# Stepwise changes to a nanobody against ribosomal protein uL29

The target is bacterial large ribosomal subunit protein uL29.

Target sequence: MYANEIREMTVEEIEQKLEEAHQELFNLRFQTSIGQLKDYSRVKVVRQDVARLKTVAREKGQKL

Starting nanobody, numbered sequentially rather than by an antibody scheme: QVQLQESGGGLVQPGGSLRLSCAASGFTGSIIYLYWVRQAPEKGLEWVSTIDASGGRGYYKDSVKGRFTVSRDNAKNTLYLQMNSLKPEDAAQYYCATEVREHGRPVMYRGQGTQVTVSS

The two are predicted to dock like this:
């Protein structure tokens, strides 16, 4: 997810995406712990999305 | 050795409140995220809430948003979950979990859990 795409979102949409991202990180980390996950790079991508979502929210005047 | 100890579970009536605690110790690395998760009988683990290591904003699954509040006391290494307006569907074994960076790698730890029962 690119920063310009996030800038078109409302703060409420950004918060919803952050909650979805945390759900996905939990699912991915659980799969990794039991040896089921084969795409460890997805964790990195989702973490980058979390960081970008937080950065854009701060640009819009919200600390998420 | 990382240890997580949950407490505060019990039996409550619908609409009641409980406050869960998770005492954390034994870390040899940096904590990244702290989680509350739950498991009802014959169901898989369900994400409930996340808070980052700074003790900042909590994030919640939709069905508990507005009823549950996650918080952290950094000085005591204790994670809390305030659960209000409890419903029968919230009954589960509740676990705290933490993602810790150890030797450059993320590792997940989970406690033994505390039972929450909501009588109908």
């Amino acid at each position: 997810m690119y920063a310009n795409e996030i800038r078109e979102m409302t703060v409420e949409e950004i918060e919803q995406k952050l909650e979805e991202a945390h759900q996905e990180l939990f699912n991915l980390r659980f799969q990794t712990s039991i040896g089921q996950l084969k795409d460890y790079s997805r964790v990195k991508v989702v973490r980058q999305d979390v960081a970008r979502l937080k950065t854009v929210a701060r640009e819009k005047g919200q600390k998420l | 050795q990382v240890q997580l100890q949950e407490s505060g579970g019990g039996l409550v009536q619908p609409g009641g409140s409980l406050r869960l605690s998770c005492a954390a110790s034994g870390f040899t690395g940096s904590i990244i995220y702290l989680y509350w998760v739950r498991q009802a009988p014959e169901k898989g683990l369900e994400w409930v809430s996340t808070i980052d290591a700074s003790g900042g904003r909590g994030y919640y699954k939709d069905s508990v948003k507005g009823r549950f509040t996650v918080s952290r006391d950094n000085a005591k290494n204790t994670l809390y979950l305030q659960m209000n307006s409890l419903k029968p569907e919230d009954a589960a074994q509740y676990y705290c979990a933490t993602e810790v960076r150890e030797h450059g790698r993320p590792v997940m730890y989970r406690g033994q859990g505390t039972q929450v029962t909501v009588s109908s």

All structures and binding outcomes described here are computed predictions, not measurements.

## Step 1: R57W and Y59T

Both changes lie in the binder's CDR2. Arg57 forms a salt bridge with target Glu15 and rests on Leu64. Binder Tyr59 lies against target Leu18, Glu19 and His22 and hydrogen-bonds to the Leu64 backbone.

Following R57W and Y59T, the binder is predicted to bind less tightly, so the starting design remains the template for further changes. No reliable pose emerges. Tryptophan lacks arginine's charge and threonine lacks tyrosine's reach, so either could be responsible.

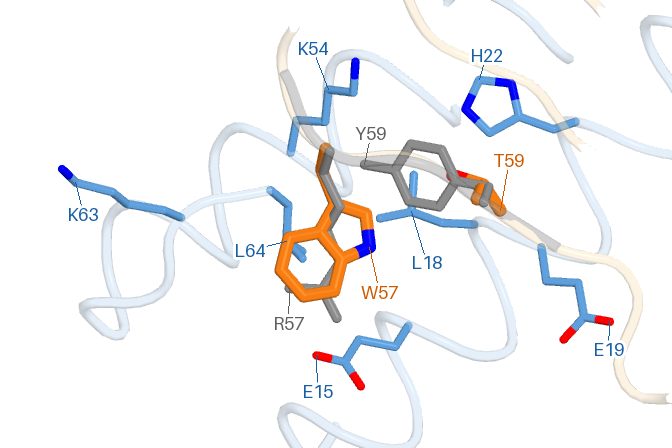
R57W and Y59T, with old side chains gray, new ones orange, and target residues including Glu15, His22 and Leu64 blue. These views use one predicted model apiece and draw its polar contacts as dashes; the discussion ignores those that don't recur across predictions.

## Step 2: T50K and E99D

Binder Thr50, in CDR2, touches target His22, while Glu99, in CDR3, forms salt bridges with target Arg29 and Arg47.

With T50K and E99D, predictions suggest the binder may well bind less avidly, and the template stays. The complex cannot be modelled confidently. Lysine may crowd target His22, although the shorter acid could also contribute.

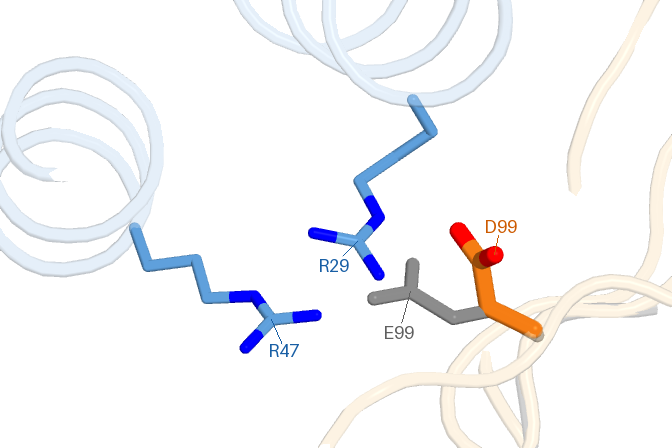
E99D laid onto the template's pose, with target Arg29 and Arg47.

## Step 3: Y59V and P106L

Valine replaces binder Tyr59, which covers target Leu18, Glu19 and His22. Leucine replaces CDR3 Pro106, which leans on target Arg29.

Predicted binding with Y59V and P106L worsens, and neither is kept. The binder's placement is uncertain. Valine probably cannot span the ring's footprint, and removing proline may loosen CDR3.

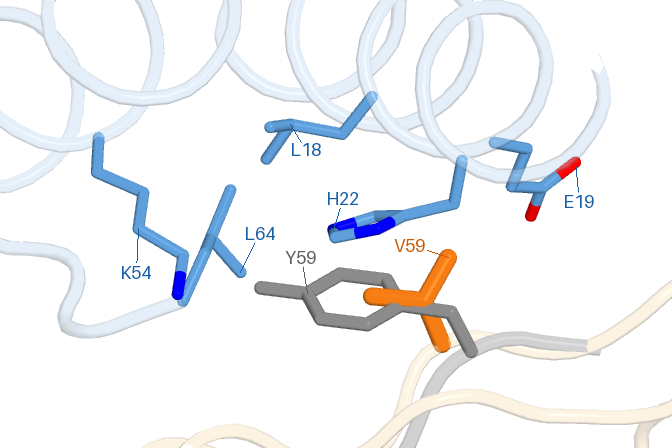
Y59V with target Leu18, Glu19, His22 and Leu64.

## Step 4: Y59D and R101E

This step puts acids in place of binder Tyr59, beside target Glu19, and CDR3 Arg101, near the like-charged target Arg47.

Benchmarked against the template, the variant ranks lower for predicted binding and is dropped. No dependable pose is found. Any relief of repulsion at position 101 may be outweighed by trading the ring for a negative charge near target Glu19.

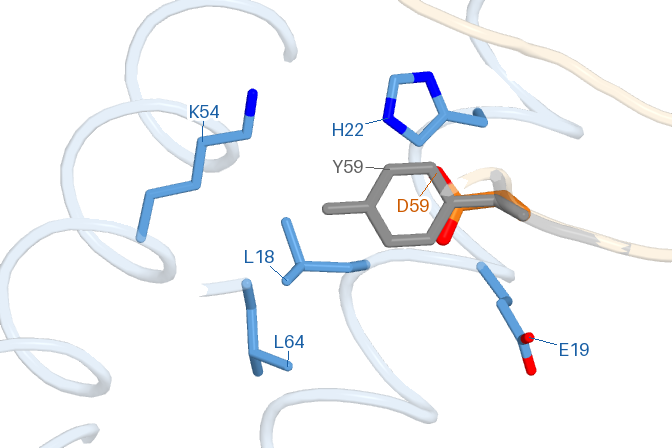
Y59D on the template's pose, with target Leu18, Glu19 and His22.

## Step 5: T50Q and D52W

In CDR2, Thr50 contacts target His22, and Asp52 makes a salt bridge with target Lys54.

T50Q and D52W are computed to be a probable impairment, so the template stands. The new contacts are unresolved, but tryptophan cannot preserve the salt bridge, and both replacements may be too bulky.

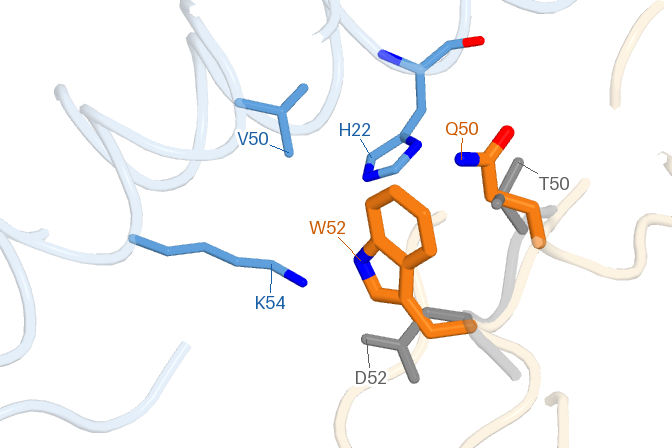
T50Q and D52W on the template's pose, with target His22, Val50 and Lys54.

## Step 6: I32Y and T50H

Aromatic rings replace CDR1 Ile32, which only grazes target Arg47, and binder Thr50, next to target His22.

Introducing I32Y and T50H gives a decline in predicted binding, and both are discarded. The variant has no trustworthy pose. Limited room at position 50 would fit, though Tyr32 cannot be excluded as the cause.

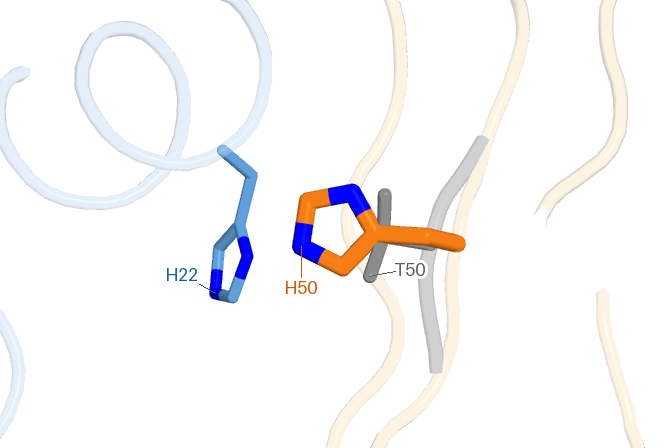
T50H on the template's pose, beside target His22.

## Step 7: T50N and P106S

Small polar residues replace binder Thr50 and Pro106, which touch target His22 and Arg29, respectively.

Following T50N and P106S, the binder is expected to bind less tightly, leaving the template unchanged. No bound arrangement is well supported. Even asparagine may fit less well than threonine, or serine may make CDR3 too flexible.

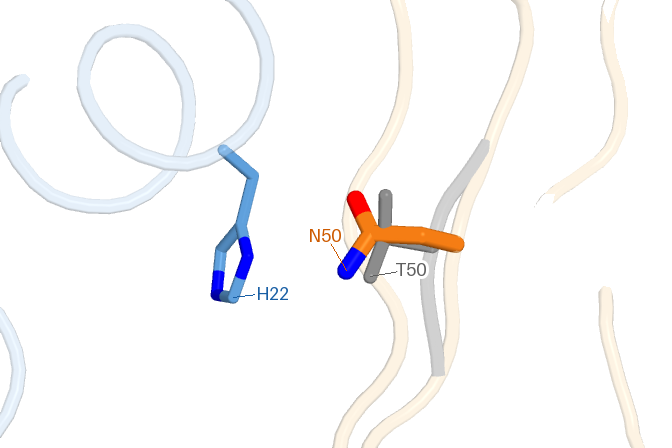
T50N on the template's pose, beside target His22.

## Step 8: R57H and P106E

Binder Arg57 pairs with target Glu15 and touches Leu64, while binder Pro106 rests against target Arg29.

With R57H and P106E, the binder is predicted to bind far more avidly, and this variant becomes the template. His57 hydrogen-bonds to target Glu15 and still touches Leu64. Glu106 lies along target Arg47 in a salt bridge, and a backbone hydrogen bond links it to Arg29. Binder Tyr60 also gains a backbone hydrogen bond to target Glu19. Adding an acid beside the target's arginines is a plausible explanation, but the changes are not tested separately.

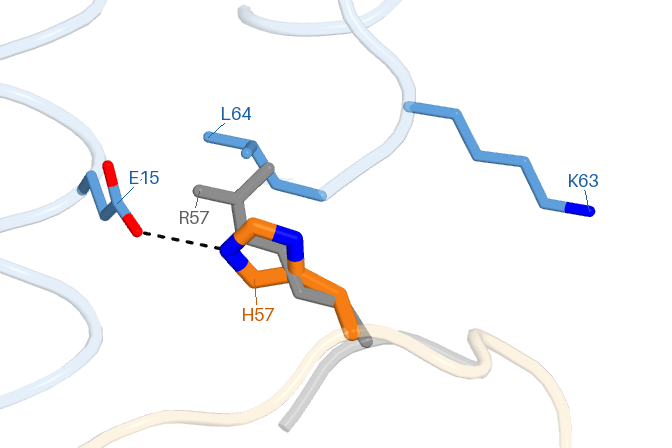
R57H with target Glu15, Lys63 and Leu64.

## Step 9: G55T and E106D

Gly55, in CDR2, scarcely reaches target Lys63. Binder Glu106 engages target Arg29 and Arg47.

Predicted binding with G55T and E106D improves, and both are carried forward. Thr55 settles against target Lys63 and Leu64, while Asp106 keeps the longer acid's interactions. Binder Ser54 gains a hydrogen bond to target Lys54, although framework Trp47 and Lys65 no longer pack against target Glu19. Threonine may help by filling space beside the target's C-terminal tail, and aspartate by holding its charge on a less mobile side chain.

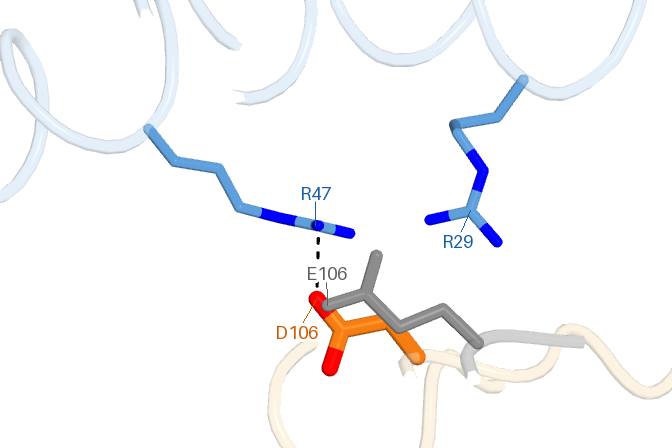
E106D with target Arg29 and Arg47.

## Step 10: T50Q and Y59A

Binder Thr50 and Tyr59 both meet target His22, and the tyrosine also reaches Leu18, Glu19 and Leu64.

Benchmarked against the template, the T50Q and Y59A variant ranks far lower for predicted binding and is set aside. Its pose is indeterminate. Alanine removes the ring and hydroxyl that link the target's helix and tail, and glutamine may compound that loss.

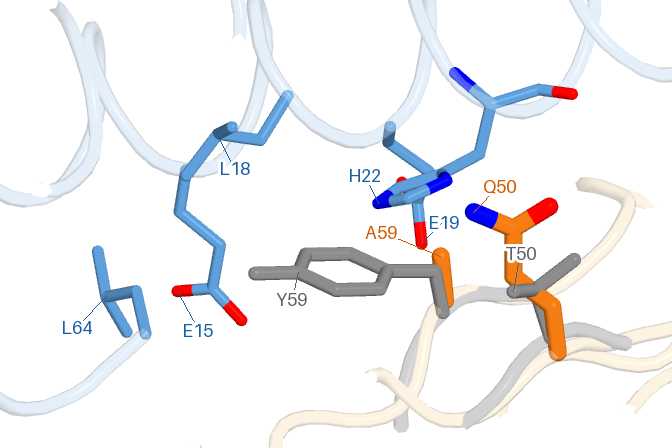
Y59A and T50Q on the template's pose, with target Leu18, Glu19, His22 and Leu64.

## Step 11: E99T and D106G

In CDR3, Glu99 pairs with target Arg29 and Arg47, and Asp106 also pairs with target Arg47.

E99T and D106G are computed to be a large impairment, and the template is retained. No convincing complex forms in the prediction. Removing both acids probably leaves the target's arginines without partners, and glycine may also slacken the loop.

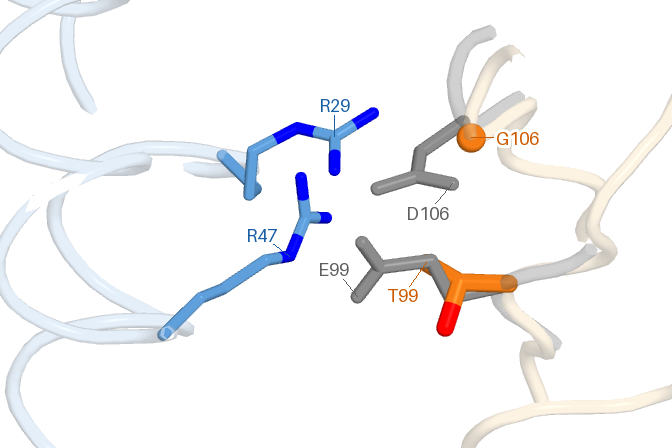
E99T and D106G on the template's pose, with target Arg29 and Arg47.

## Step 12: Y59H and M108W

Binder Tyr59 spans the target helix around Glu19 and bonds to the Leu64 backbone. Met108, in CDR3, contacts target Arg29 and Phe30.

Introducing Y59H and M108W gives a steep decline in predicted binding, so neither is adopted. His59 keeps the helix contacts but loses the hydrogen bond. Trp108 touches target Phe26 and Arg29. Binder Tyr35 and Ala97 lose target Phe30, and binder Leu45 loses a backbone hydrogen bond to target Gln31. Both the missing hydroxyl and displacement by the bulky indole may matter.

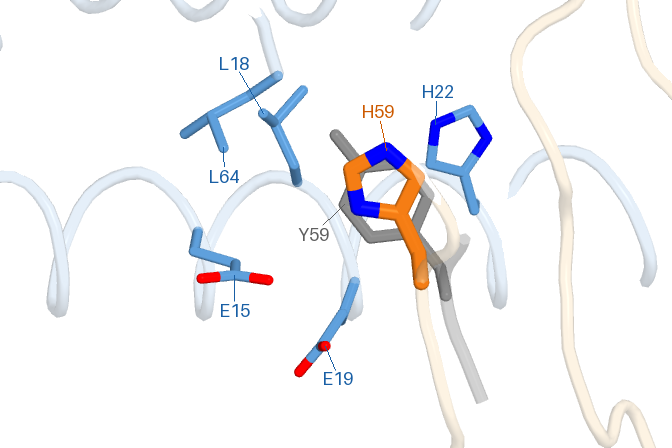
Y59H with target Leu18, Glu19, His22 and Leu64.

## Step 13: Y35K and Y59E

Charged residues replace CDR1 Tyr35, which sits against target Phe30, and binder Tyr59, which covers target Leu18, Glu19 and His22.

Following Y35K and Y59E, the binder is expected to bind far less tightly, and the template stays. Its position cannot be assigned reliably. Lysine is probably a poor substitute for aromatic packing, and glutamate may repel target Glu19.

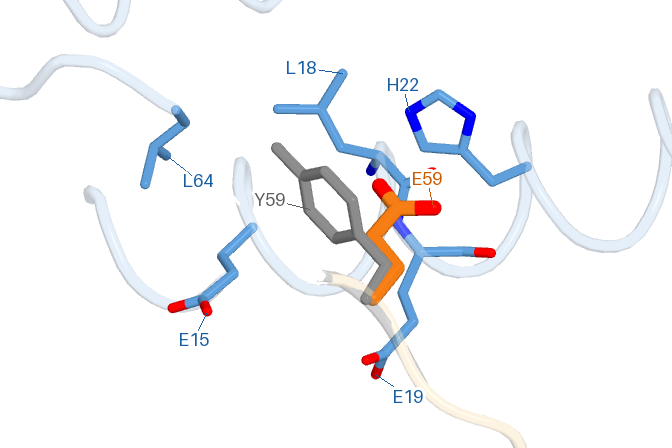
Y59E on the template's pose, with target Glu15, Leu18, Glu19 and His22.

## Step 14: H57R and D106P

Two binder positions return to their starting residues. His57 hydrogen-bonds to target Glu15, while Asp106 engages target Arg29 and Arg47.

With H57R and D106P, the binder is predicted to bind far less avidly, and the reversions are dropped. Arg57 regains its salt bridge to target Glu15. Pro106 merely touches target Arg47, without the salt bridge or the hydrogen bond to Arg29. The restored charge pair apparently cannot compensate.

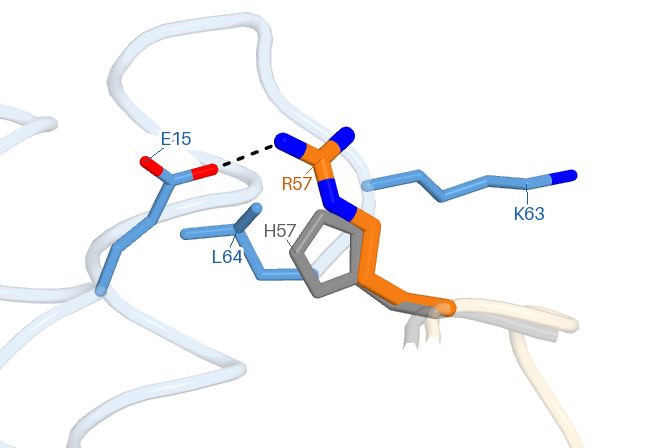
H57R with target Glu15, Lys63 and Leu64.

## Step 15: L34S and E99D

Leu34, in CDR1, makes no persistent target contact. Binder Glu99 bridges target Arg29 and Arg47.

Predicted binding with L34S and E99D improves, giving a new template. Ser34 likewise lacks a stable target contact, while Asp99 packs and pairs with target Arg29 alone. Binder Tyr35 moves from target Phe30 to Phe26, which binder Met108 now also touches. Binder Ala97 and Leu45 lose their links to target Phe30 and Gln31, respectively. These contacts do not clearly explain the gain. Because Asp99 is tolerated here, T50K seems the likelier liability in step 2.

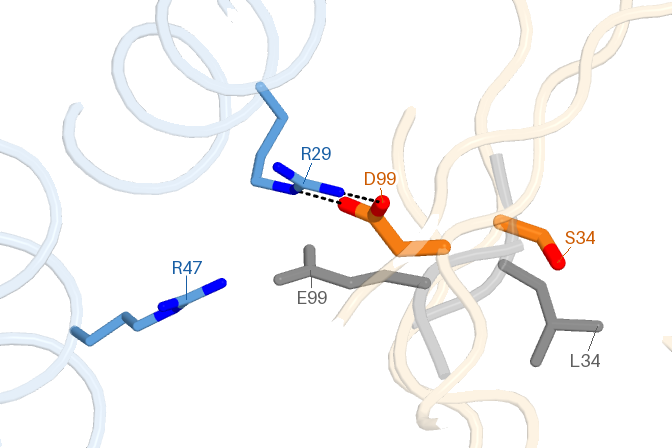
E99D and L34S with target Arg29 and Arg47.

## Step 16: H57R and D106P

The same reversions are applied to the new template, where binder His57 bonds to target Glu15 and binder Asp106 to target Arg29 and Arg47.

Benchmarked against this template, the variant ranks lower for predicted binding and is not kept. Arg57 again pairs with target Glu15. Pro106 rests on target Arg29 and keeps the backbone hydrogen bond, suggesting that the lost salt bridge to Arg47 matters.

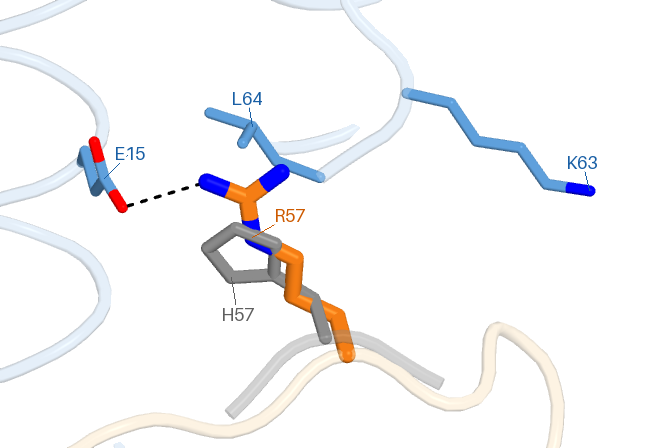
H57R beside target Glu15, Lys63 and Leu64.

## Step 17: G58A and D99E

Gly58, in CDR2, lightly brushes target Glu15, and binder Asp99 pairs with target Arg29.

G58A and D99E are computed to be a large impairment, so the template stands. Ala58 has no consistent target contact, while Glu99 again bridges target Arg29 and Arg47. The contacts do not account for the drop. CDR2 may need glycine's backbone freedom, or the shorter acid may fit this template better.

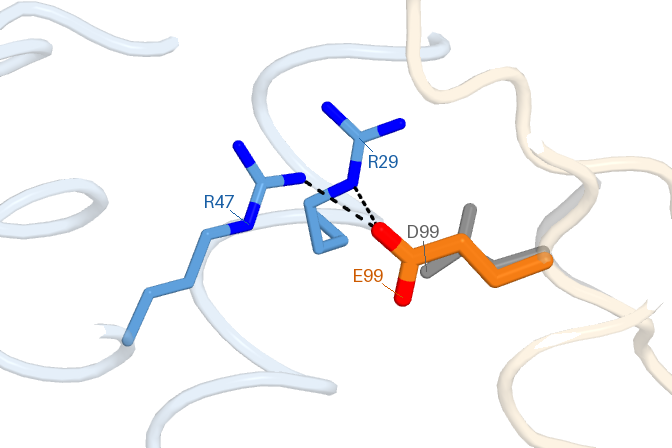
D99E with target Arg29 and Arg47.

## Step 18: H57I and Y59R

Binder His57 and Tyr59 hydrogen-bond to target Glu15 and the Leu64 backbone, respectively.

Introducing H57I and Y59R gives a sharp decline in predicted binding, and the template is retained. Both new side chains preserve the packing but lose the hydrogen bonds. Binder Ser54, Thr55 and Tyr60 also lose their links to target Lys54, Leu64 and Glu19, respectively. Packing alone seems insufficient to seat CDR2.

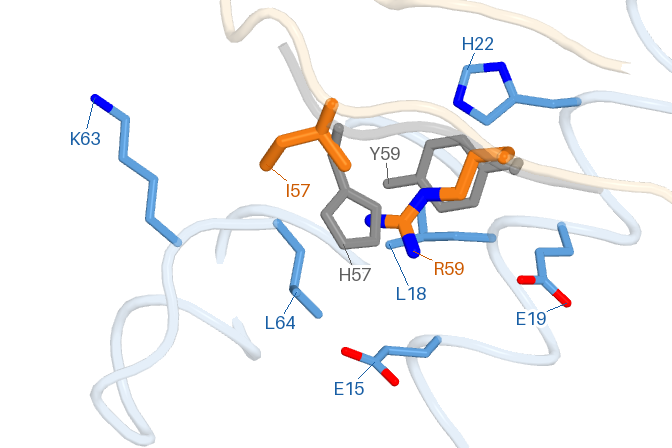
Y59R and H57I with target Glu15, Glu19, His22 and Leu64.

## The resulting design and the target's preferences

The best design comes from step 15 and carries L34S, G55T, R57H, E99D and P106D. Its interface is confidently modelled, and its predicted binding is far better than that of the start.

Final sequence: QVQLQESGGGLVQPGGSLRLSCAASGFTGSIIYSYWVRQAPEKGLEWVSTIDASTGHGYYKDSVKGRFTVSRDNAKNTLYLQMNSLKPEDAAQYYCATDVREHGRDVMYRGQGTQVTVSS

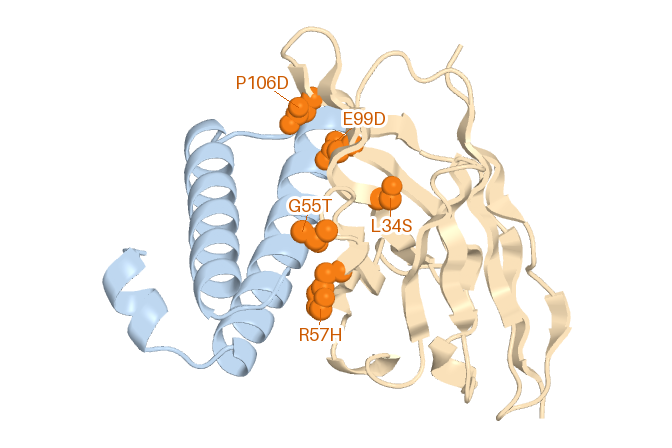
The whole final complex, with the target pale blue, the binder pale orange and side chains that differ from the start as orange spheres.

The predictions favor an acidic CDR3 facing target Arg29 and Arg47. Aspartate at binder positions 99 and 106 features in the best design, although glutamate also makes salt bridges from both. Around target Phe26, the models place hydrophobic and aromatic binder residues: Tyr35, Val37, Leu45, Trp47 and Met108.

In CDR2, the predictions favor Tyr59, whose ring covers the target helix while it hydrogen-bonds to the tail, and compact Thr50 beside target His22. Every variant altering either fares worse, though always alongside another change. The favored loop also has Asp52 and Ser54 facing target Lys54, Thr55 against the tail, His57 bonding to target Glu15, and glycine at 58.

Because all changes come in pairs, individual preferences remain inferences. The predictions argue against replacing binder Tyr59, enlarging positions 50, 58 or 108, or removing the acids at 52, 99 and 106.